Interviewer: Which surface of the target does this binder cover?

Designer: A mostly helical face and an adjoining loop of Tim8, a mitochondrial import inner membrane translocase subunit from Neurospora crassa.

Interviewer: The target sequence is: MDIPQADLDLLNEKDKNELRGFISNETQRQRVQGQTHALTDSCWKKCVTSPIKTNQLDKTEAVCMADCVERFLDVNLTIMAHVQKITRGGSK

The 74-residue minibinder starts as: MKKSDVLEALEFFKKLAKRPKFLKRLEEMIKKVEAMSDEEVEEAFRKRGGLDLNLILAVVIYLGFKHRKKKHLN

Folding the sequences together gives this model.
């Protein structure tokens, strides 16, 4: 959620901090929910490549899906923090 | 989200975890969930709090995978 640049006239610093706290909590929930959908789709496309014959994950699919999720979660938390720091430093 | 489904998902990842940090976090969450009542587990997953957020995400993805496979079997 973006707040217009004219917000200085509408908000004092205390109100800004309270709003940021609320937005941060709600944004984190929405980000997790969005990441759930995106990661599910990504891992599904990578790991489920054969016609579906059962409602169970076969051994290949299970290993692939578990690795896909584990890698993304580990990288997402660590790399996103580093990438965000690098991008704010003025580079891609 | 039922406690039994949560534990099923966590055990799934525990069996296949390759990274020691991830495995340790899984073991810790399994212990926490086992000590919780069914209602406490459902509340924690509804609030997305009180538990490791990454592992909440992993559980939801696992159950979403199973749900999607079930839909495709029609």
């Amino acid at each position: 959620m973006d707040i217009p640049q004219a917000d200085l006239d509408l908000l004092n610093e205390k109100d800004k901090n309270e709003l940021r706290g609320f937005i941060s909590n709600e944004t984190q929930r929405q980000r997790v929910q969005g990441q759930t959908h995106a990661l599910t789709d990504s891992c599904w496309k990578k790991c489920v490549t054969s016609p579906i014959k059962t409602n169970q994950l076969d051994k290949t699919e299970a290993v692939c899906m578990a690795d896909c999720v584990e890698r993304f979660l580990d990288v997402n938390l660590t790399i996103m923090a580093h990438v965000q720091k690098i991008t704010r430093g003025g580079s891609k | 989200m039922k406690k039994s489904d949560v534990l099923e998902a966590l055990e799934f990842f525990k069996k296949l975890a390759k990274r020691p940090k991830f495995l340790k976090r899984l073991e810790e969450m399994i212990k926490k969930v086992e000590a919780m009542s069914d209602e406490e587990v459902e509340e924690a997953f509804r609030k997305r709090g009180g538990l490791d957020l990454n592992l909440i995400l992993a559980v939801v993805i696992y159950l979403g995978f199973k749900h999607r496979k079930k839909k495709h079997l029609n």

How is each candidate judged?

Designer: Against the template, meaning the best design so far. All structures and outcomes here are computed, and none comes from a measurement.

Interviewer: What does R48→S/L57→I do to the binder?

Designer: It is predicted to bind slightly better and becomes the template. In a binder loop, S48 rests against target V32, which arginine only grazed. On the fourth helix, I57 keeps target Q35 but gives up T36 and L73, while binder I61 gains target V69. Either replacement could be responsible.

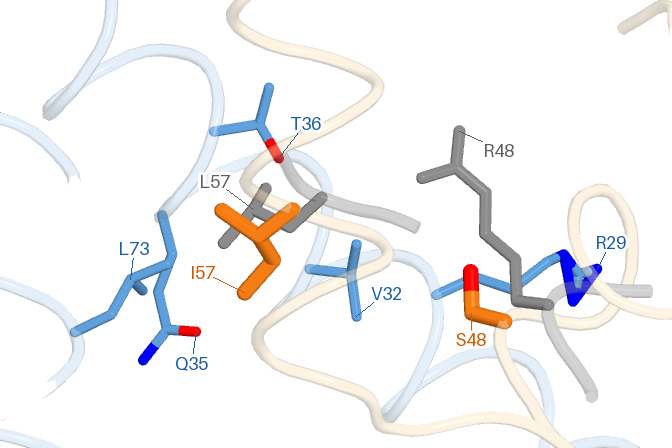
R48→S/L57→I near target V32, Q35, T36 and L73, with old side chains gray, new ones orange and target residues blue. Throughout, dashed lines are the polar contacts of just the one model drawn; the text counts only contacts that most of the models share.

Interviewer: And S48→H/H72→M?

Designer: Predicted binding is about the same, so the template stays. H48 adds target R29 to its V32 contact, and position 72, near the binder's end, trades target I52 for W44. Contacts shift without an evident net gain.

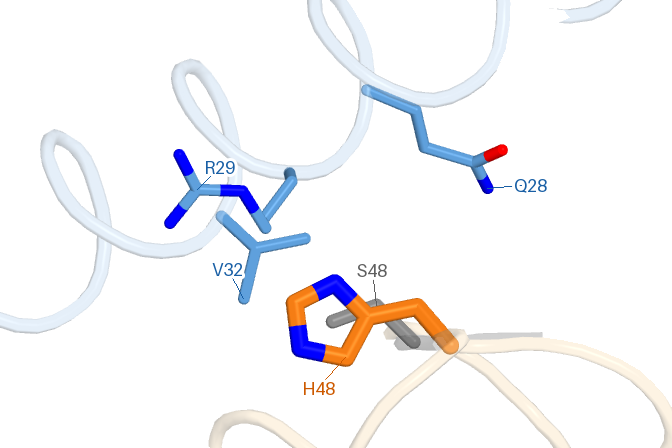
S48→H beside target Q28, R29 and V32.

Interviewer: How does S48→I/R68→H fare?

Designer: This candidate is predicted to bind worse and is dropped. I48 reaches target Q28 and R29 as well as V32. On the fourth helix, however, H68 keeps target W44 but loses arginine's salt bridge to D41, and binder F65 leaves target T40 and C43. A shorter, mostly neutral histidine plausibly serves that acid poorly, though its effect isn't isolated.

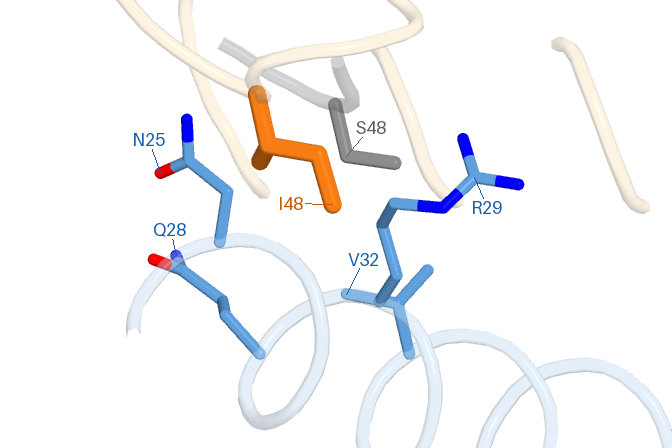
S48→I among target N25, Q28, R29 and V32.

Interviewer: What about F22→I/I61→V?

Designer: The prediction is better binding, and both carry forward. On the second helix, I22 touches target L73 and D74 besides the E70 that phenylalanine met. V61, on the fourth, retains target T36, L39 and T40 but releases V69, and binder I57 gains target F72. Smaller hydrophobic side chains may let the helices settle more snugly.

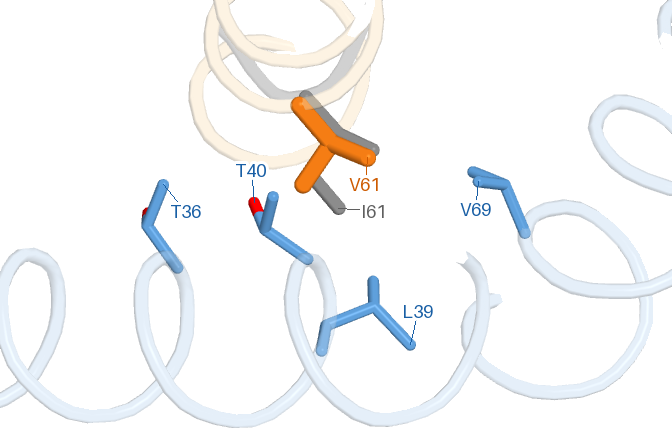
I61→V with target T36, L39, T40 and V69.

Interviewer: What comes of R25→M/G49→Q?

Designer: It is predicted to bind better, making it the new template. Second-helix position 25 touches target L77 either way, though methionine is a more natural partner for leucine. In the loop, glycine had no stable contact, whereas Q49 hydrogen-bonds to target N25. Either change, or both, could help.

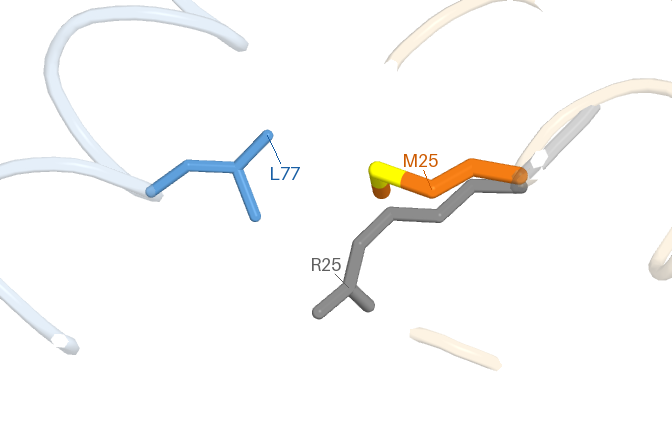
R25→M next to target L77.

Interviewer: And K47→T/L53→P?

Designer: The prediction hardly moves, and neither is kept. Third-helix position 47 only brushes target R29 before and after. Proline, early in the fourth helix, loosens leucine's contacts with target Q28 and V32, which suggests that this packing is dispensable.

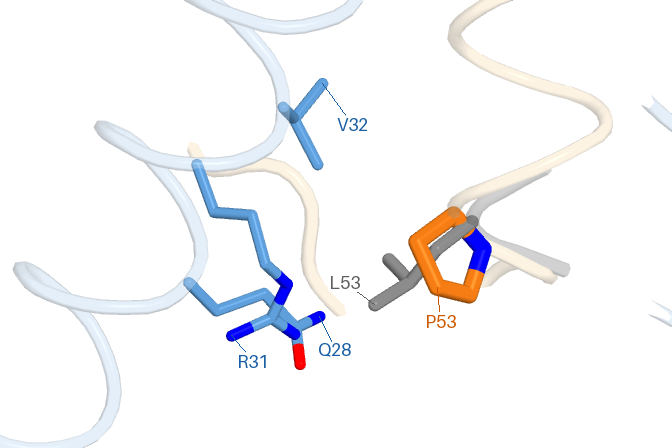
L53→P near target Q28, R31 and V32.

Interviewer: Where does R19→Y/S48→W land?

Designer: Worse binding is predicted, so the template stands. In the loop after the first helix, Y19 preserves the backbone hydrogen bond to target E70 but cannot form arginine's salt bridge with D74. W48 spreads onto target Q33 and T36 yet loses serine's backbone hydrogen bond to Q28. The added bulk apparently fails to repay the lost polar contacts.

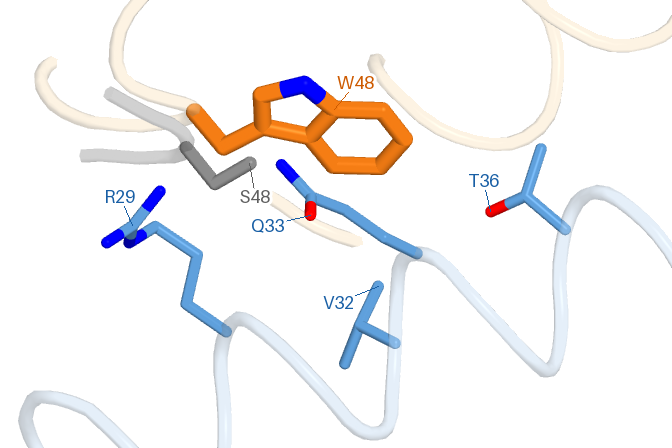
S48→W against target R29, V32, Q33 and T36.

Interviewer: What happens with L16→V/I57→T?

Designer: It is predicted to bind worse and is set aside. On the first helix, leucine spanned target A62, V63 and A66, while valine reaches only A66. Binder T57 keeps target Q35 and F72 but loses V32. Both replacements reduce hydrophobic contact, a likely cause.

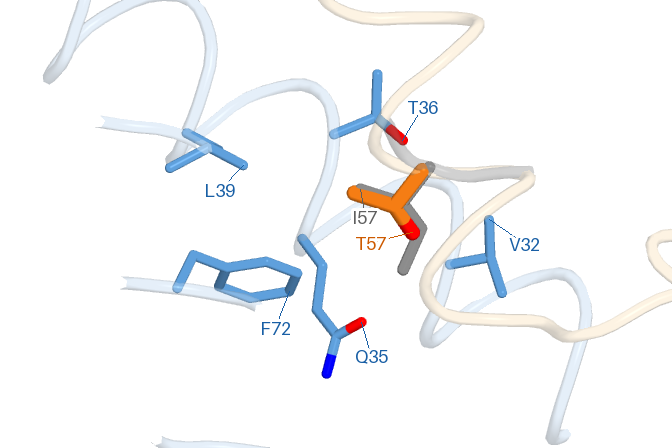
I57→T amid target V32, Q35, T36, L39 and F72.

Interviewer: How about K21→I/K69→L?

Designer: This pair is predicted to bind better and joins the template. Second-helix I21 meets target L77 as lysine did, now without a charge. On the fourth helix, L69 keeps lysine's packing against target W44, I52, N55, Q56 and L57, giving up a salt bridge to E61 and a hydrogen bond to the Q56 backbone. Nonpolar side chains may suit these greasy surroundings enough to offset that loss.

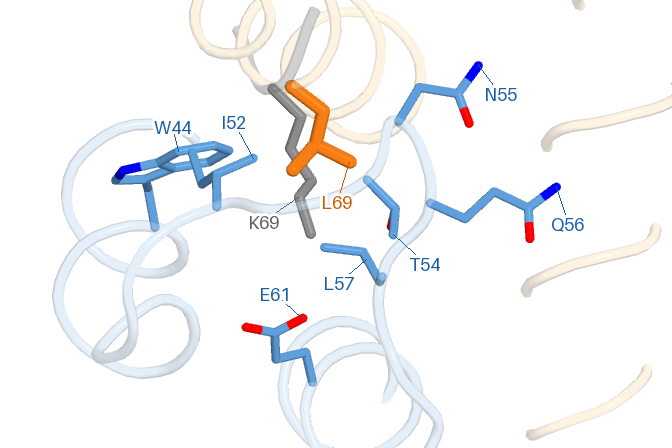
K69→L among target W44, I52, Q56, L57 and E61.

Interviewer: What does L53→P/V60→K give?

Designer: Slightly better predicted binding, and both are retained. P53 only skims target Q28, R31 and V32, where leucine lay against Q28 and V32. Farther along that helix, K60 touches target T36 as valine did, and binder V61 picks up target V69. Proline's earlier pairing was neutral, which hints at lysine, but the contacts offer no clear explanation.

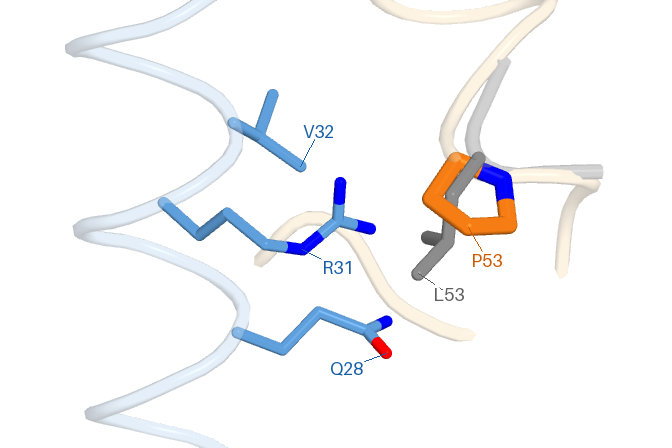
L53→P beside target Q28, R31 and V32.

Interviewer: And M25→Y/K60→S?

Designer: The candidate is predicted to bind about as well as the template, which stays. Y25 still meets target L77, and S60 still meets target T36. Both positions seem tolerant, so lysine's charge is probably not essential.

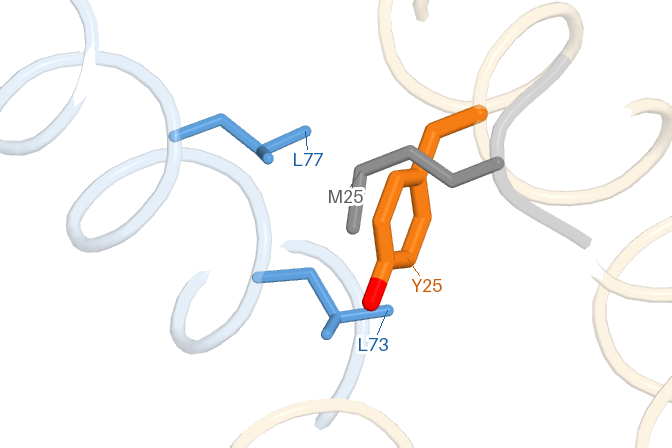
M25→Y near target L73 and L77.

Interviewer: What follows from N54→Y/H72→N?

Designer: No appreciable change in predicted binding, and neither is adopted. Fourth-helix Y54 keeps target F72 and N76, adding M80 and a hydrogen bond to N76. N72 holds target I52 as histidine did, but binder L73 loses target I52 and N55. Gains and losses may cancel.

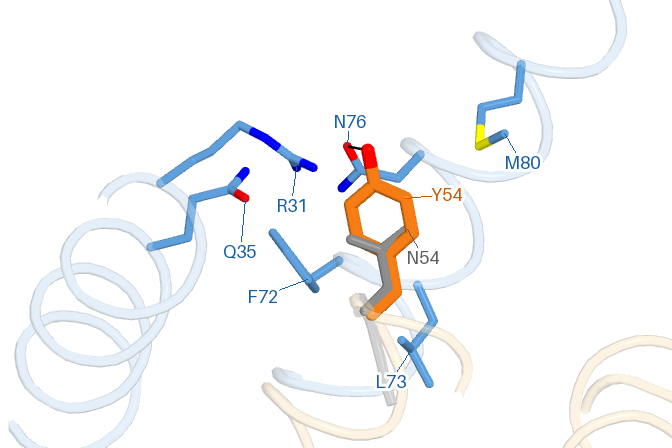
N54→Y with target F72, N76 and M80.

Interviewer: How does Y62→W/L69→H compare?

Designer: It is predicted to bind worse, so both are discarded. Fourth-helix W62 extends from target M65 to L57 and A62, but H69 loses target W44, N55 and Q56. Binder F12 and F13 also leave target M65. Tryptophan may crowd the first helix, histidine may fit leucine's niche poorly, or both.

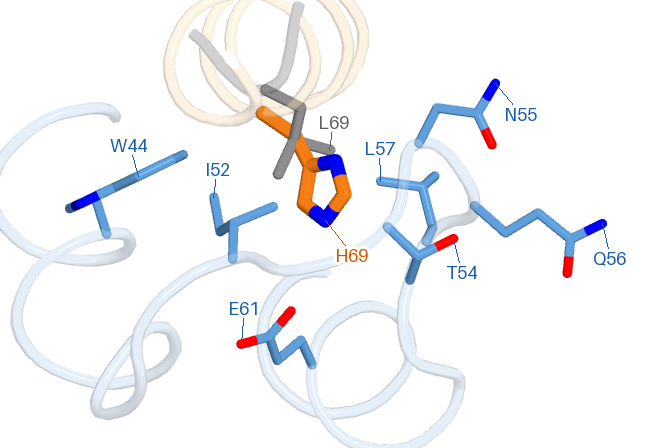
L69→H among target W44, I52, N55, Q56 and L57.

Interviewer: And L16→H/M25→Q?

Designer: Predicted binding is essentially level, and the template is unchanged. H16 keeps target V63 and A66 while losing A62, and Q25 still touches target L77. So the A62 contact looks expendable, and binder position 25 apparently need not be hydrophobic.

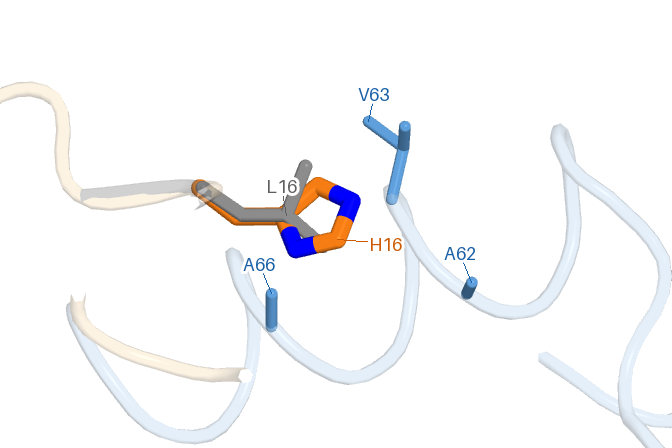
L16→H facing target A62, V63 and A66.

Interviewer: Which design comes out best overall?

Designer: The one carrying K21→I/F22→I/R25→M/R48→S/G49→Q/L53→P/L57→I/V60→K/I61→V/K69→L. It is predicted to bind far better than the start, with a confidently modelled interface.

Its sequence is: MKKSDVLEALEFFKKLAKRPIILKMLEEMIKKVEAMSDEEVEEAFRKSQGLDPNLIIAVKVYLGFKHRLKKHLN

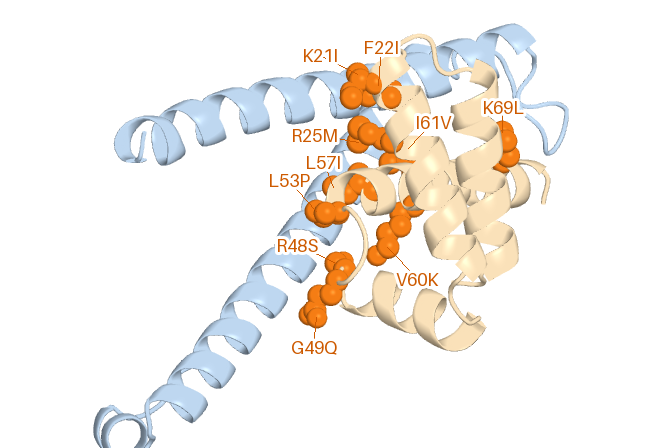
The final complex, with the target pale blue, the binder pale orange and side chains that differ from the start as orange spheres.

Interviewer: What does this target want from a binder?

Designer: The predictions favor a hydrophobic core with polar anchors around it, although paired replacements make each position's preference an inference. Binder F12, F13 and L16 cover the target helix around A62, M65 and A66, while I21 and I22 meet target L77 and L73. Along the fourth helix, compact aliphatic side chains are favored: I57 against target V32 and F72, V61 against target L39 and T40, and L69 against target W44 and I52. The aromatic binder F65, never replaced, sits between target W44 and M65.

Around that core, the favored designs keep binder R19 and R68 paired with target D74 and D41, and the polar loop residues S48 and Q49 hydrogen-bonded to target Q28 and N25. Binder positions 25, 53, 54, 60 and 72 appear more forgiving.

The predictions argue against removing those arginines, putting large hydrophobic residues at binder position 48, trimming 16 and 57 together, or combining tryptophan at 62 with histidine at 69. A side chain that touches more of the target is not necessarily favored, especially when established contacts are lost alongside it.